Student: What is the starting design, and how does it sit on its target, the bacterial flagellar basal-body rod protein FlgC?

The target sequence is: MRVNEISAFDIAKSGIKAQRLRMMIIANNIANAETTRTEKGGGPFRRQVVELLGHSIRGTSPIGKAGVEVKRVSYDMSPFKEVYEPGHPDADENGIVRYPNVNIPVEMADLVSAQRVYEANISVLVATRQIRQRALEILQR

The starting minibinder, 76 residues long, is: MTELERQMRRRRKLIRQALAILLKLLGAPSVDPDALEEAERKLEEARKLPKDPEYGELDKVIYEKAMKFLELVRKQ

Backbone model:
Amino acid sequence: MRVNEISAFDIAKSGIKAQRLRMMIIANNIANAETTRTEKGGGPFRRQVVELLGHSIRGTSPIGKAGVEVKRVSYDMSPFKEVYEPGHPDADENGIVRYPNVNIPVEMADLVSAQRVYEANISVLVATRQIRQRALEILQR
Amino acid sequence: MTELERQMRRRRKLIRQALAILLKLLGAPSVDPDALEEAERKLEEARKLPKDPEYGELDKVIYEKAMKFLELVRKQ
Repeated sequence: MRVNEISAFDIAKSGIKAQRLRMMIIANNIANAETTRTEKGGGPFRRQVVELLGHSIRGTSPIGKAGVEVKRVSYDMSPFKEVYEPGHPDADENGIVRYPNVNIPVEMADLVSAQRVYEANISVLVATRQIRQRALEILQR
Repeated sequence: MTELERQMRRRRKLIRQALAILLKLLGAPSVDPDALEEAERKLEEARKLPKDPEYGELDKVIYEKAMKFLELVRKQ
């Protein structure tokens, strides 16, 4: 039975969407951690960052954040890493290669965090769906 | 760059590419069987390549995570 408000189901659903995109962006950063030249820019791959936005699902209620969505995907403008590697095809005149500003251990920690939130939202979604379905079956009798 | 170094870099690239494919498939309305097969092939090829001692524990964690996502994709 839904009394007046959408709650755990809608919160979990929005969290699943947000965390899946976050995991995809993190995985893309990991996959490109050694991409010293992109086809589009001619320079190194630049780390991407996901910005999240909370929002109310309950309309006019001021009770705080009930859902989440991705606000935007942006670039981390921290400096590229410079490594002396004169045999590298992308090395400059001084033998310096610019590498993406991706720290793999940090990305992996973020991935684990995102995965845990993703899995938790899946569990809530399943549980909420079962409760809602049983309530509807009772009322429809 | 030595052949050993080239093989170790290839291993890392394969594992990371497989992870990206699998995360794209996770939660998709339907799983593209060609993409899944590609991720599996990349992980199998990576298993046969030498590990980089400098990245050994990190590469192991990435590989294990990729294998876990493979299992999750197979179940949906």

Tutor: The complexes are computer models, so every structure and binding outcome here is a prediction, not a measurement. The binder lays two helices against a mostly helical surface. On helix 1, its R9 forms a salt bridge with target E85, while its R12 and R16 both pair with target E34. R16 also rests on target I30 and A31. Further along, binder L23, K24 and L26 cover target M23, M24, A27 and Y118.

On helix 3, binder L58 meets target I104, and binder I62 meets target M108. The binder's K65 hydrogen-bonds to target Q115, its K68 pairs with target E119, and its F69 lies against target M23 and Q115. This design is the baseline until a variant beats it.

Student: What does the binder edit R9N do?

Tutor: It is predicted to impair binding. Arginine reaches from helix 1 to E85 in a target loop, whereas asparagine is short and neutral. Losing that salt bridge is a plausible cause, though the variant cannot be placed reliably enough to show its contacts.

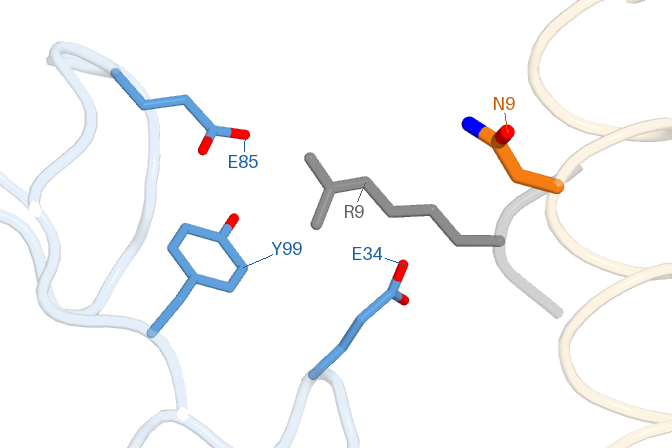
R9N near target E34, E85 and Y99, with the old side chain gray, the new one orange and target residues blue. Here and below, any dashes link polar atoms that lie close in one sampled model; the discussion ignores those that don't recur across predictions.

Student: What about L19A, on the same helix?

Tutor: The modelled interaction gets much weaker. Leucine only grazes target A27, I30 and L111, yet with alanine no dependable binding arrangement emerges. Its bulk may fill space between the proteins or support the binder's own fold.

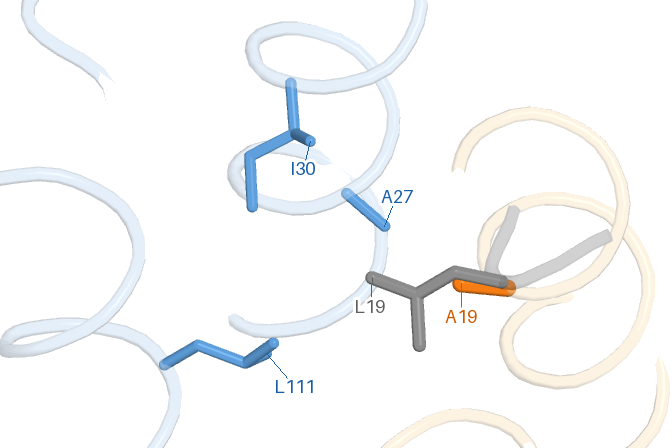
L19A beside target A27, I30 and L111.

Student: And a larger side chain there, L19W?

Tutor: That variant is far less likely to bind, by the model. Its placement is uncertain too, so I can only infer that tryptophan's double ring is too large for the space leucine occupies near target A27, I30 and L111.

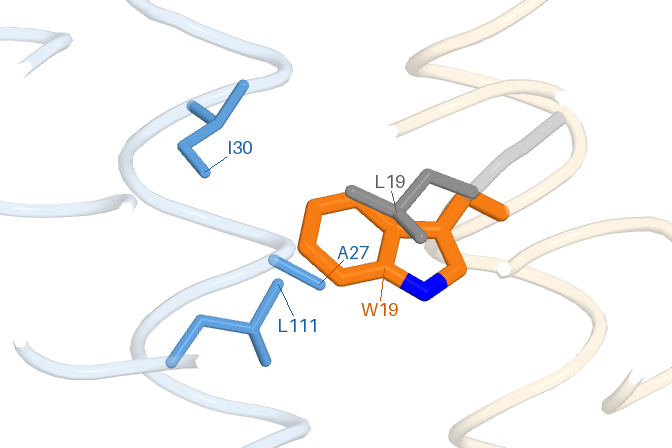
L19W with target A27, I30 and L111.

Student: How does A20V fare?

Tutor: Predicted binding is about the same, so alanine stays. On helix 1, it brushes target A27 and A31. Valine's two extra methyl groups make fuller contact with A27, without an evident benefit.

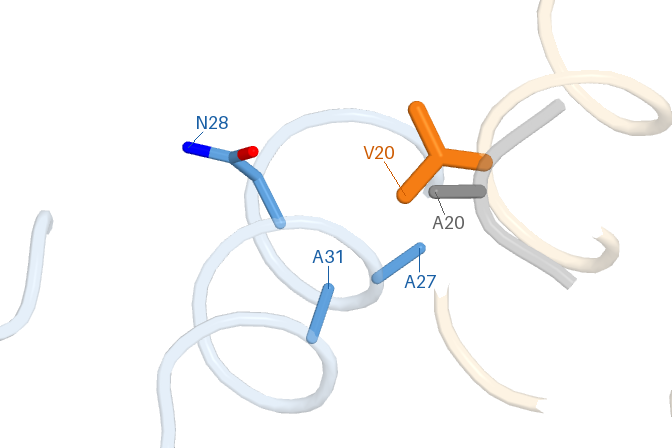
A20V near target A27, N28 and A31.

Student: What happens with K65I, on helix 3?

Tutor: It makes a poorer predicted binder. Lysine lies along target Q115 and hydrogen-bonds to it. Isoleucine is shorter, branched and has no side-chain donor, which may explain the loss, although the model leaves its position unresolved.

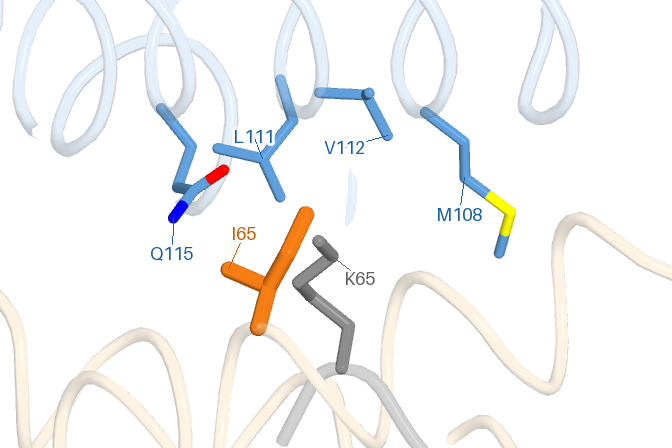
K65I among target M108, L111, V112 and Q115.

Student: Back on helix 1, what about L19F?

Tutor: The modelled interaction weakens, though less than with alanine or tryptophan. Again there is no trustworthy complex to inspect. Together, these variants suggest that the spot beside target A27, I30 and L111 suits leucine's size and shape, and that being hydrophobic is not enough.

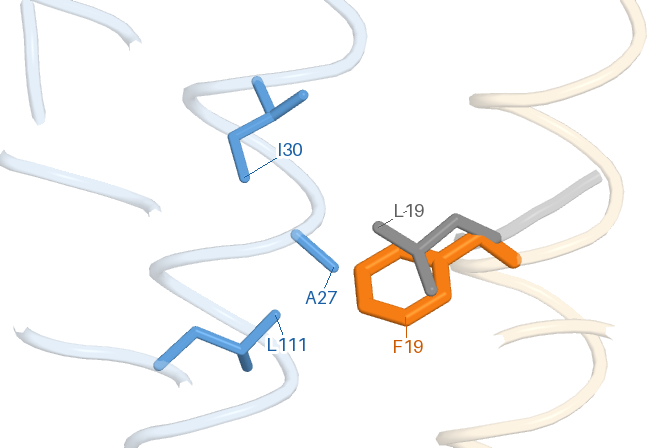
L19F next to target A27, I30 and L111.

Student: What does R12T do?

Tutor: By the model, this variant is less likely to bind. Threonine cannot reproduce arginine's salt bridge to target E34, and it is generally less comfortable in a helix. Either could matter, but the variant's own contacts remain uncertain.

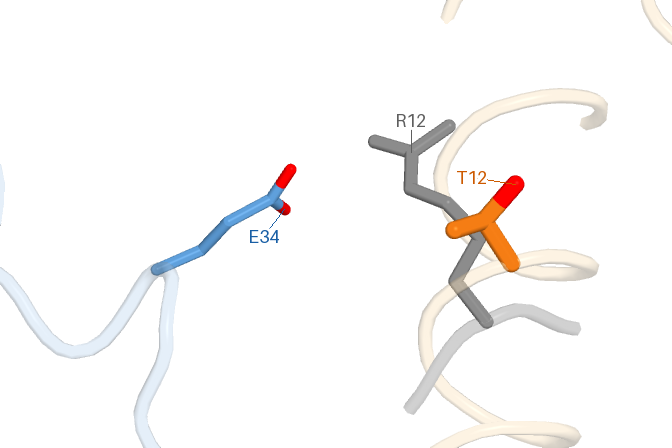
R12T beside target E34.

Student: And reversing the charge, with R12E?

Tutor: That is also predicted to impair binding, and it gives no reliable arrangement. Glutamate removes the attraction to target E34 and might add repulsion. Since neutral threonine also does poorly, the shared problem may simply be the loss of arginine.

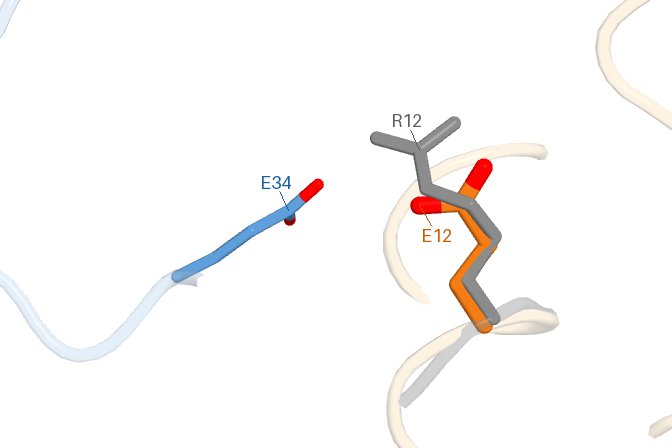
R12E laid onto the baseline's pose, near target E34.

Student: What comes of R16A?

Tutor: The modelled interaction gets much stronger, and this variant becomes the baseline. Arginine on helix 1 lies against target I30 and A31 and pairs with E34. Alanine gives up the salt bridge, keeps both nonpolar contacts and adds target A27.

The binder also shifts. Its R9 leaves target E85 to pair with E34, its R12 trades the E34 bridge for contact with target I30, and its L26 leaves target Y118. A small side chain probably lets the helix settle in a way that arginine obstructs, so even a residue with attractive contacts can be a liability.

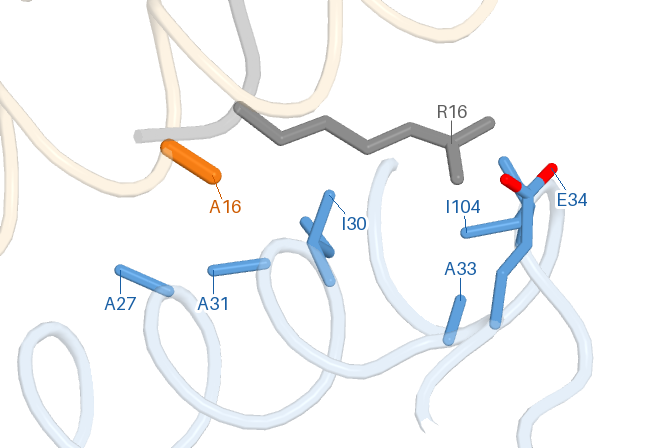
R16A among target A27, I30, A31, A33, E34 and I104.

Student: With A16 in the binder, how does R12L do?

Tutor: It is a poorer predicted binder than the new baseline. Arginine now rests on target I30 and I104. Leucine keeps both and adds target M108, while binder K65 gains a hydrogen bond to target Q115. Those gains do not explain the result, but arginine is preferred in both poses.

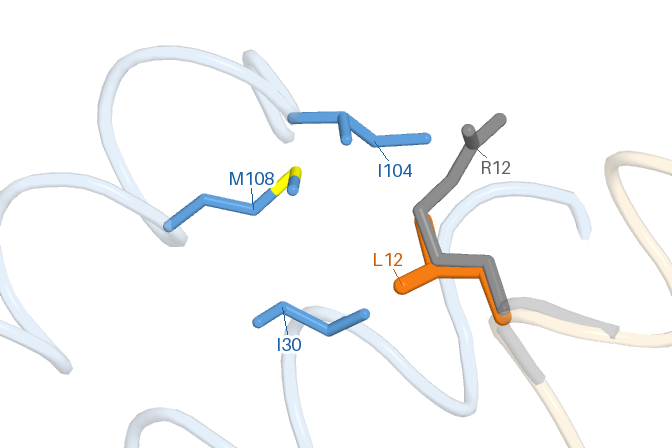
R12L against target I30, I104 and M108.

Student: What about I62L, on helix 3?

Tutor: It is predicted to improve binding, and it joins R16A in the baseline. Isoleucine contacts target M108 and L111, while leucine contacts M108 and I30. Nearby, binder L58 picks up target P105, and binder K65 settles against target L111 and V112 while losing a salt bridge it had to E119. Leucine is the same size but branches further from the backbone, which may fit better between the two target helices.

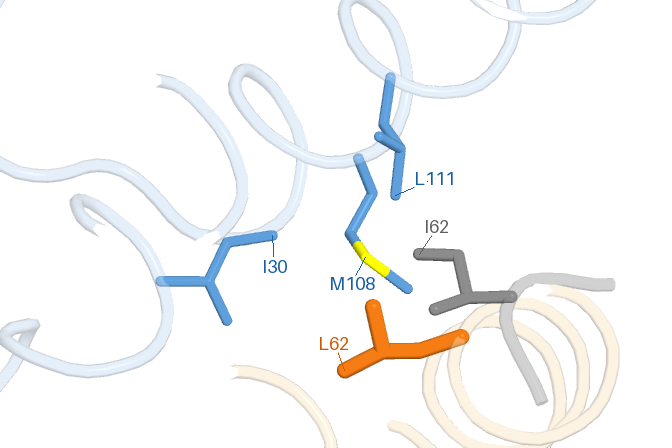
I62L with target I30, M108 and L111.

Student: How does L58E compare with that baseline?

Tutor: Predicted binding hardly changes, and the edit is not kept. Leucine on helix 3 covers target P105 and M108, whereas glutamate retains only M108. Its methylene groups may supply enough nonpolar surface here.

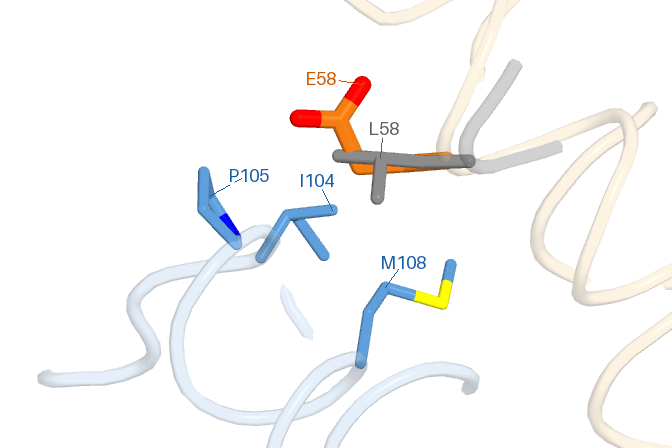
L58E near target I104, P105 and M108.

Student: And F69W, further along that helix?

Tutor: The model makes this variant much less likely to bind. Both rings touch target M23, Q115 and Y118, and binder K65 loses its contact with target L111. That alone hardly explains so large a drop. Perhaps the larger ring fits awkwardly and disturbs the neighboring packing.

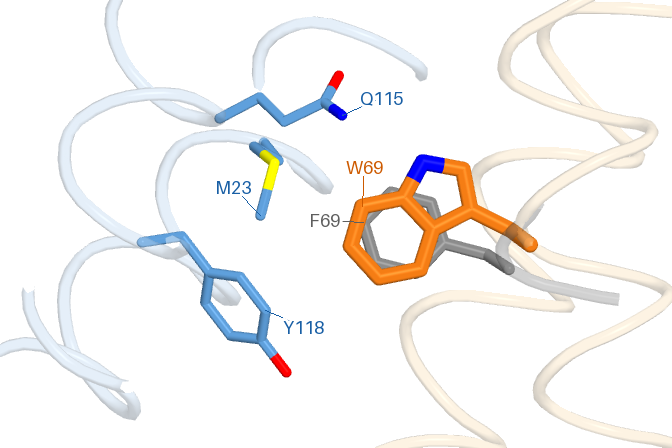
F69W against target M23, Q115 and Y118.

Student: What does K24M do?

Tutor: The modelled interaction holds about steady, so lysine remains. Either side chain reaches from helix 1 to the target's M24. The contact seems to rely on a flexible nonpolar stretch, which both provide, more than on charge.

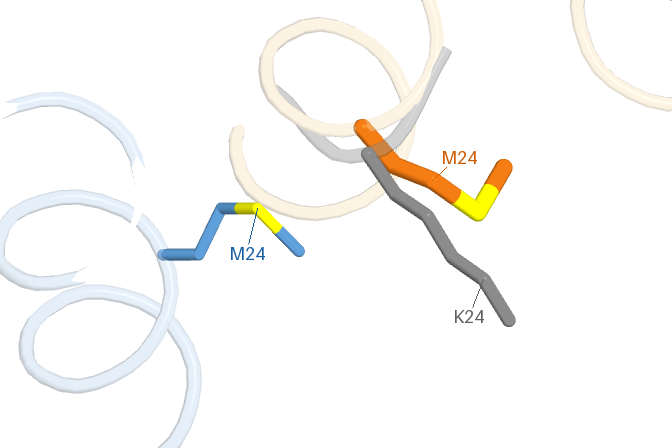
Binder edit K24M beside the target's M24.

Student: What about L58H?

Tutor: It is about as likely to bind as the baseline, by the model, and is not carried forward. Histidine preserves leucine's contacts with target P105 and M108, and binder V61 also comes to touch M108. An added contact need not mean a better design.

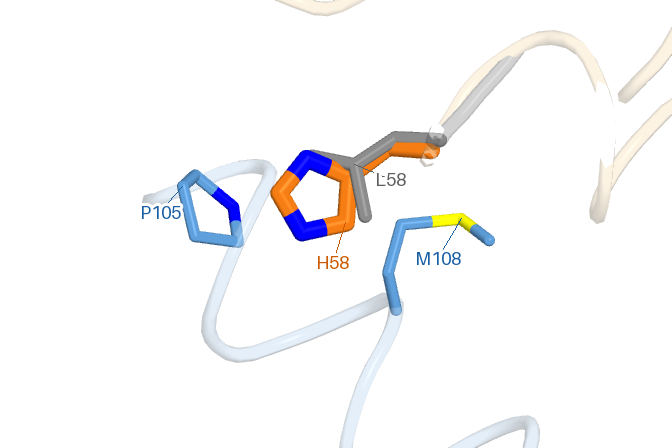
L58H next to target P105 and M108.

Student: How does R9E turn out?

Tutor: It is predicted to impair binding severely. In the baseline, arginine lies against target E34 and forms a salt bridge with it. Glutamate stays against E34, putting two negative charges close together. Replacing attraction with repulsion is the likely cause.

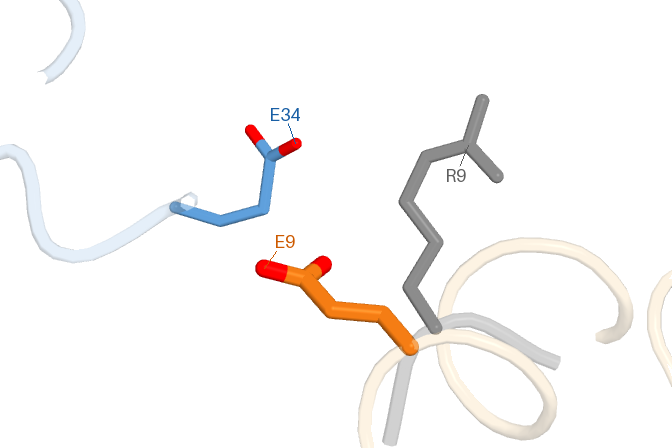
R9E facing target E34.

Student: And L58Q?

Tutor: Predicted binding is essentially unchanged, so leucine stays. Glutamine keeps the contact with target M108 and loses P105. With glutamate, histidine and glutamine all roughly matching leucine, this position appears tolerant of polar side chains.

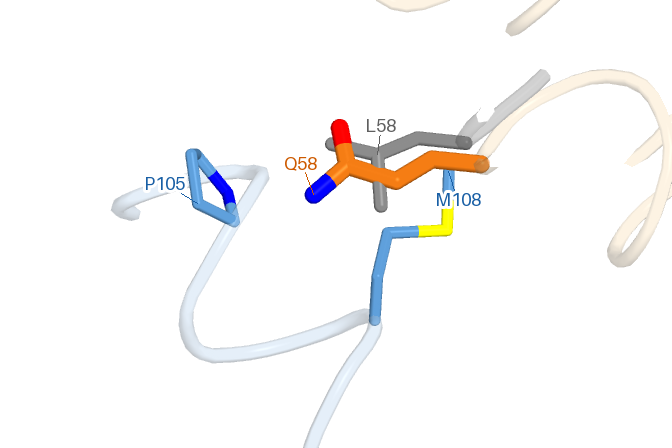
L58Q near target P105 and M108.

Student: What does A20V do now that the baseline carries R16A and I62L?

Tutor: Once more, the modelled interaction is about the same, and the edit is left out. Alanine now skims target M24, A27 and N28, while valine sits more fully against A27 and N28. There seems to be room for valine in either pose, but little reward.

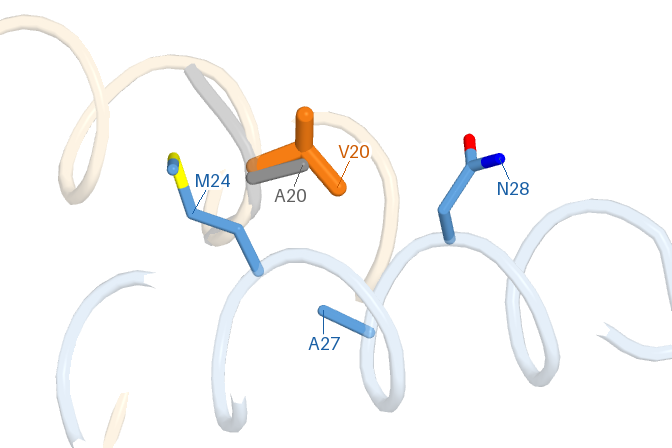
A20V alongside target M24, A27 and N28.

Student: What happens with L23V?

Tutor: The result is a poorer predicted binder. Both residues reach from helix 1 to target R20, M23 and M24, so the contact partners do not account for it. The shorter valine may cover them less snugly, or its branching near the backbone may suit the helix less well.

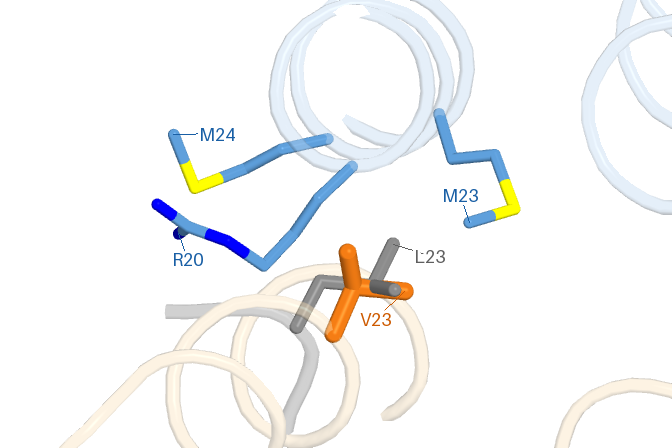
L23V against target R20, M23 and M24.

Student: Which design comes out best overall?

Tutor: The one carrying R16A and I62L, a far better predicted binder than the start, with a confidently modelled interface. Its sequence is: MTELERQMRRRRKLIAQALAILLKLLGAPSVDPDALEEAERKLEEARKLPKDPEYGELDKVLYEKAMKFLELVRKQ

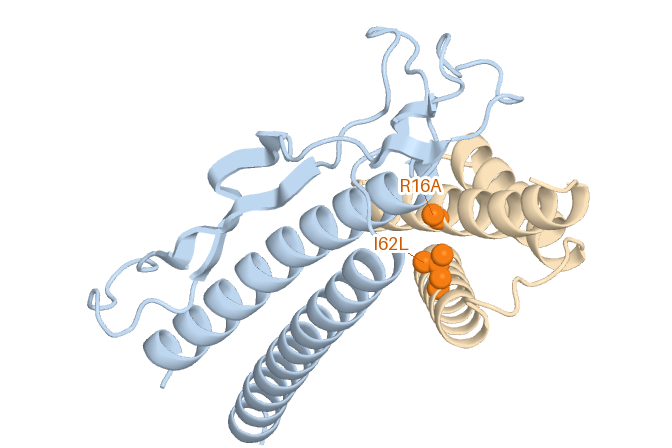
The whole final complex, with the target pale blue, the binder pale orange and the changed side chains, A16 and L62, as orange spheres.

Student: So what does this target want from a binder?

Tutor: The predictions favor closely fitted nonpolar side chains in the middle of the interface. On binder helix 1, that means a small alanine at 16 against target I30 and A31, leucine at 19 against target A27 and L111, and leucine at 23 over target R20, M23 and M24. On helix 3, it means leucine at 62 across target I30 and M108, and phenylalanine at 69 against target M23, Q115 and Y118.

Around these, they favor long, positively charged side chains. Binder R9 pairs with target E34, binder R12 lies on target I30 and I104, and binder K65 runs along target L111 and V112 to hydrogen-bond with Q115. Binder K68 also pairs with target E119, though no variant tests its importance.

Binder positions 20, 24 and 58 accept the alternatives tried with little predicted effect. The predictions argue against arginine at 16, alanine or aromatic rings at 19, valine at 23, tryptophan at 69, and giving up the basic residues at 9, 12 or 65, especially for a negative charge at 9 beside target E34.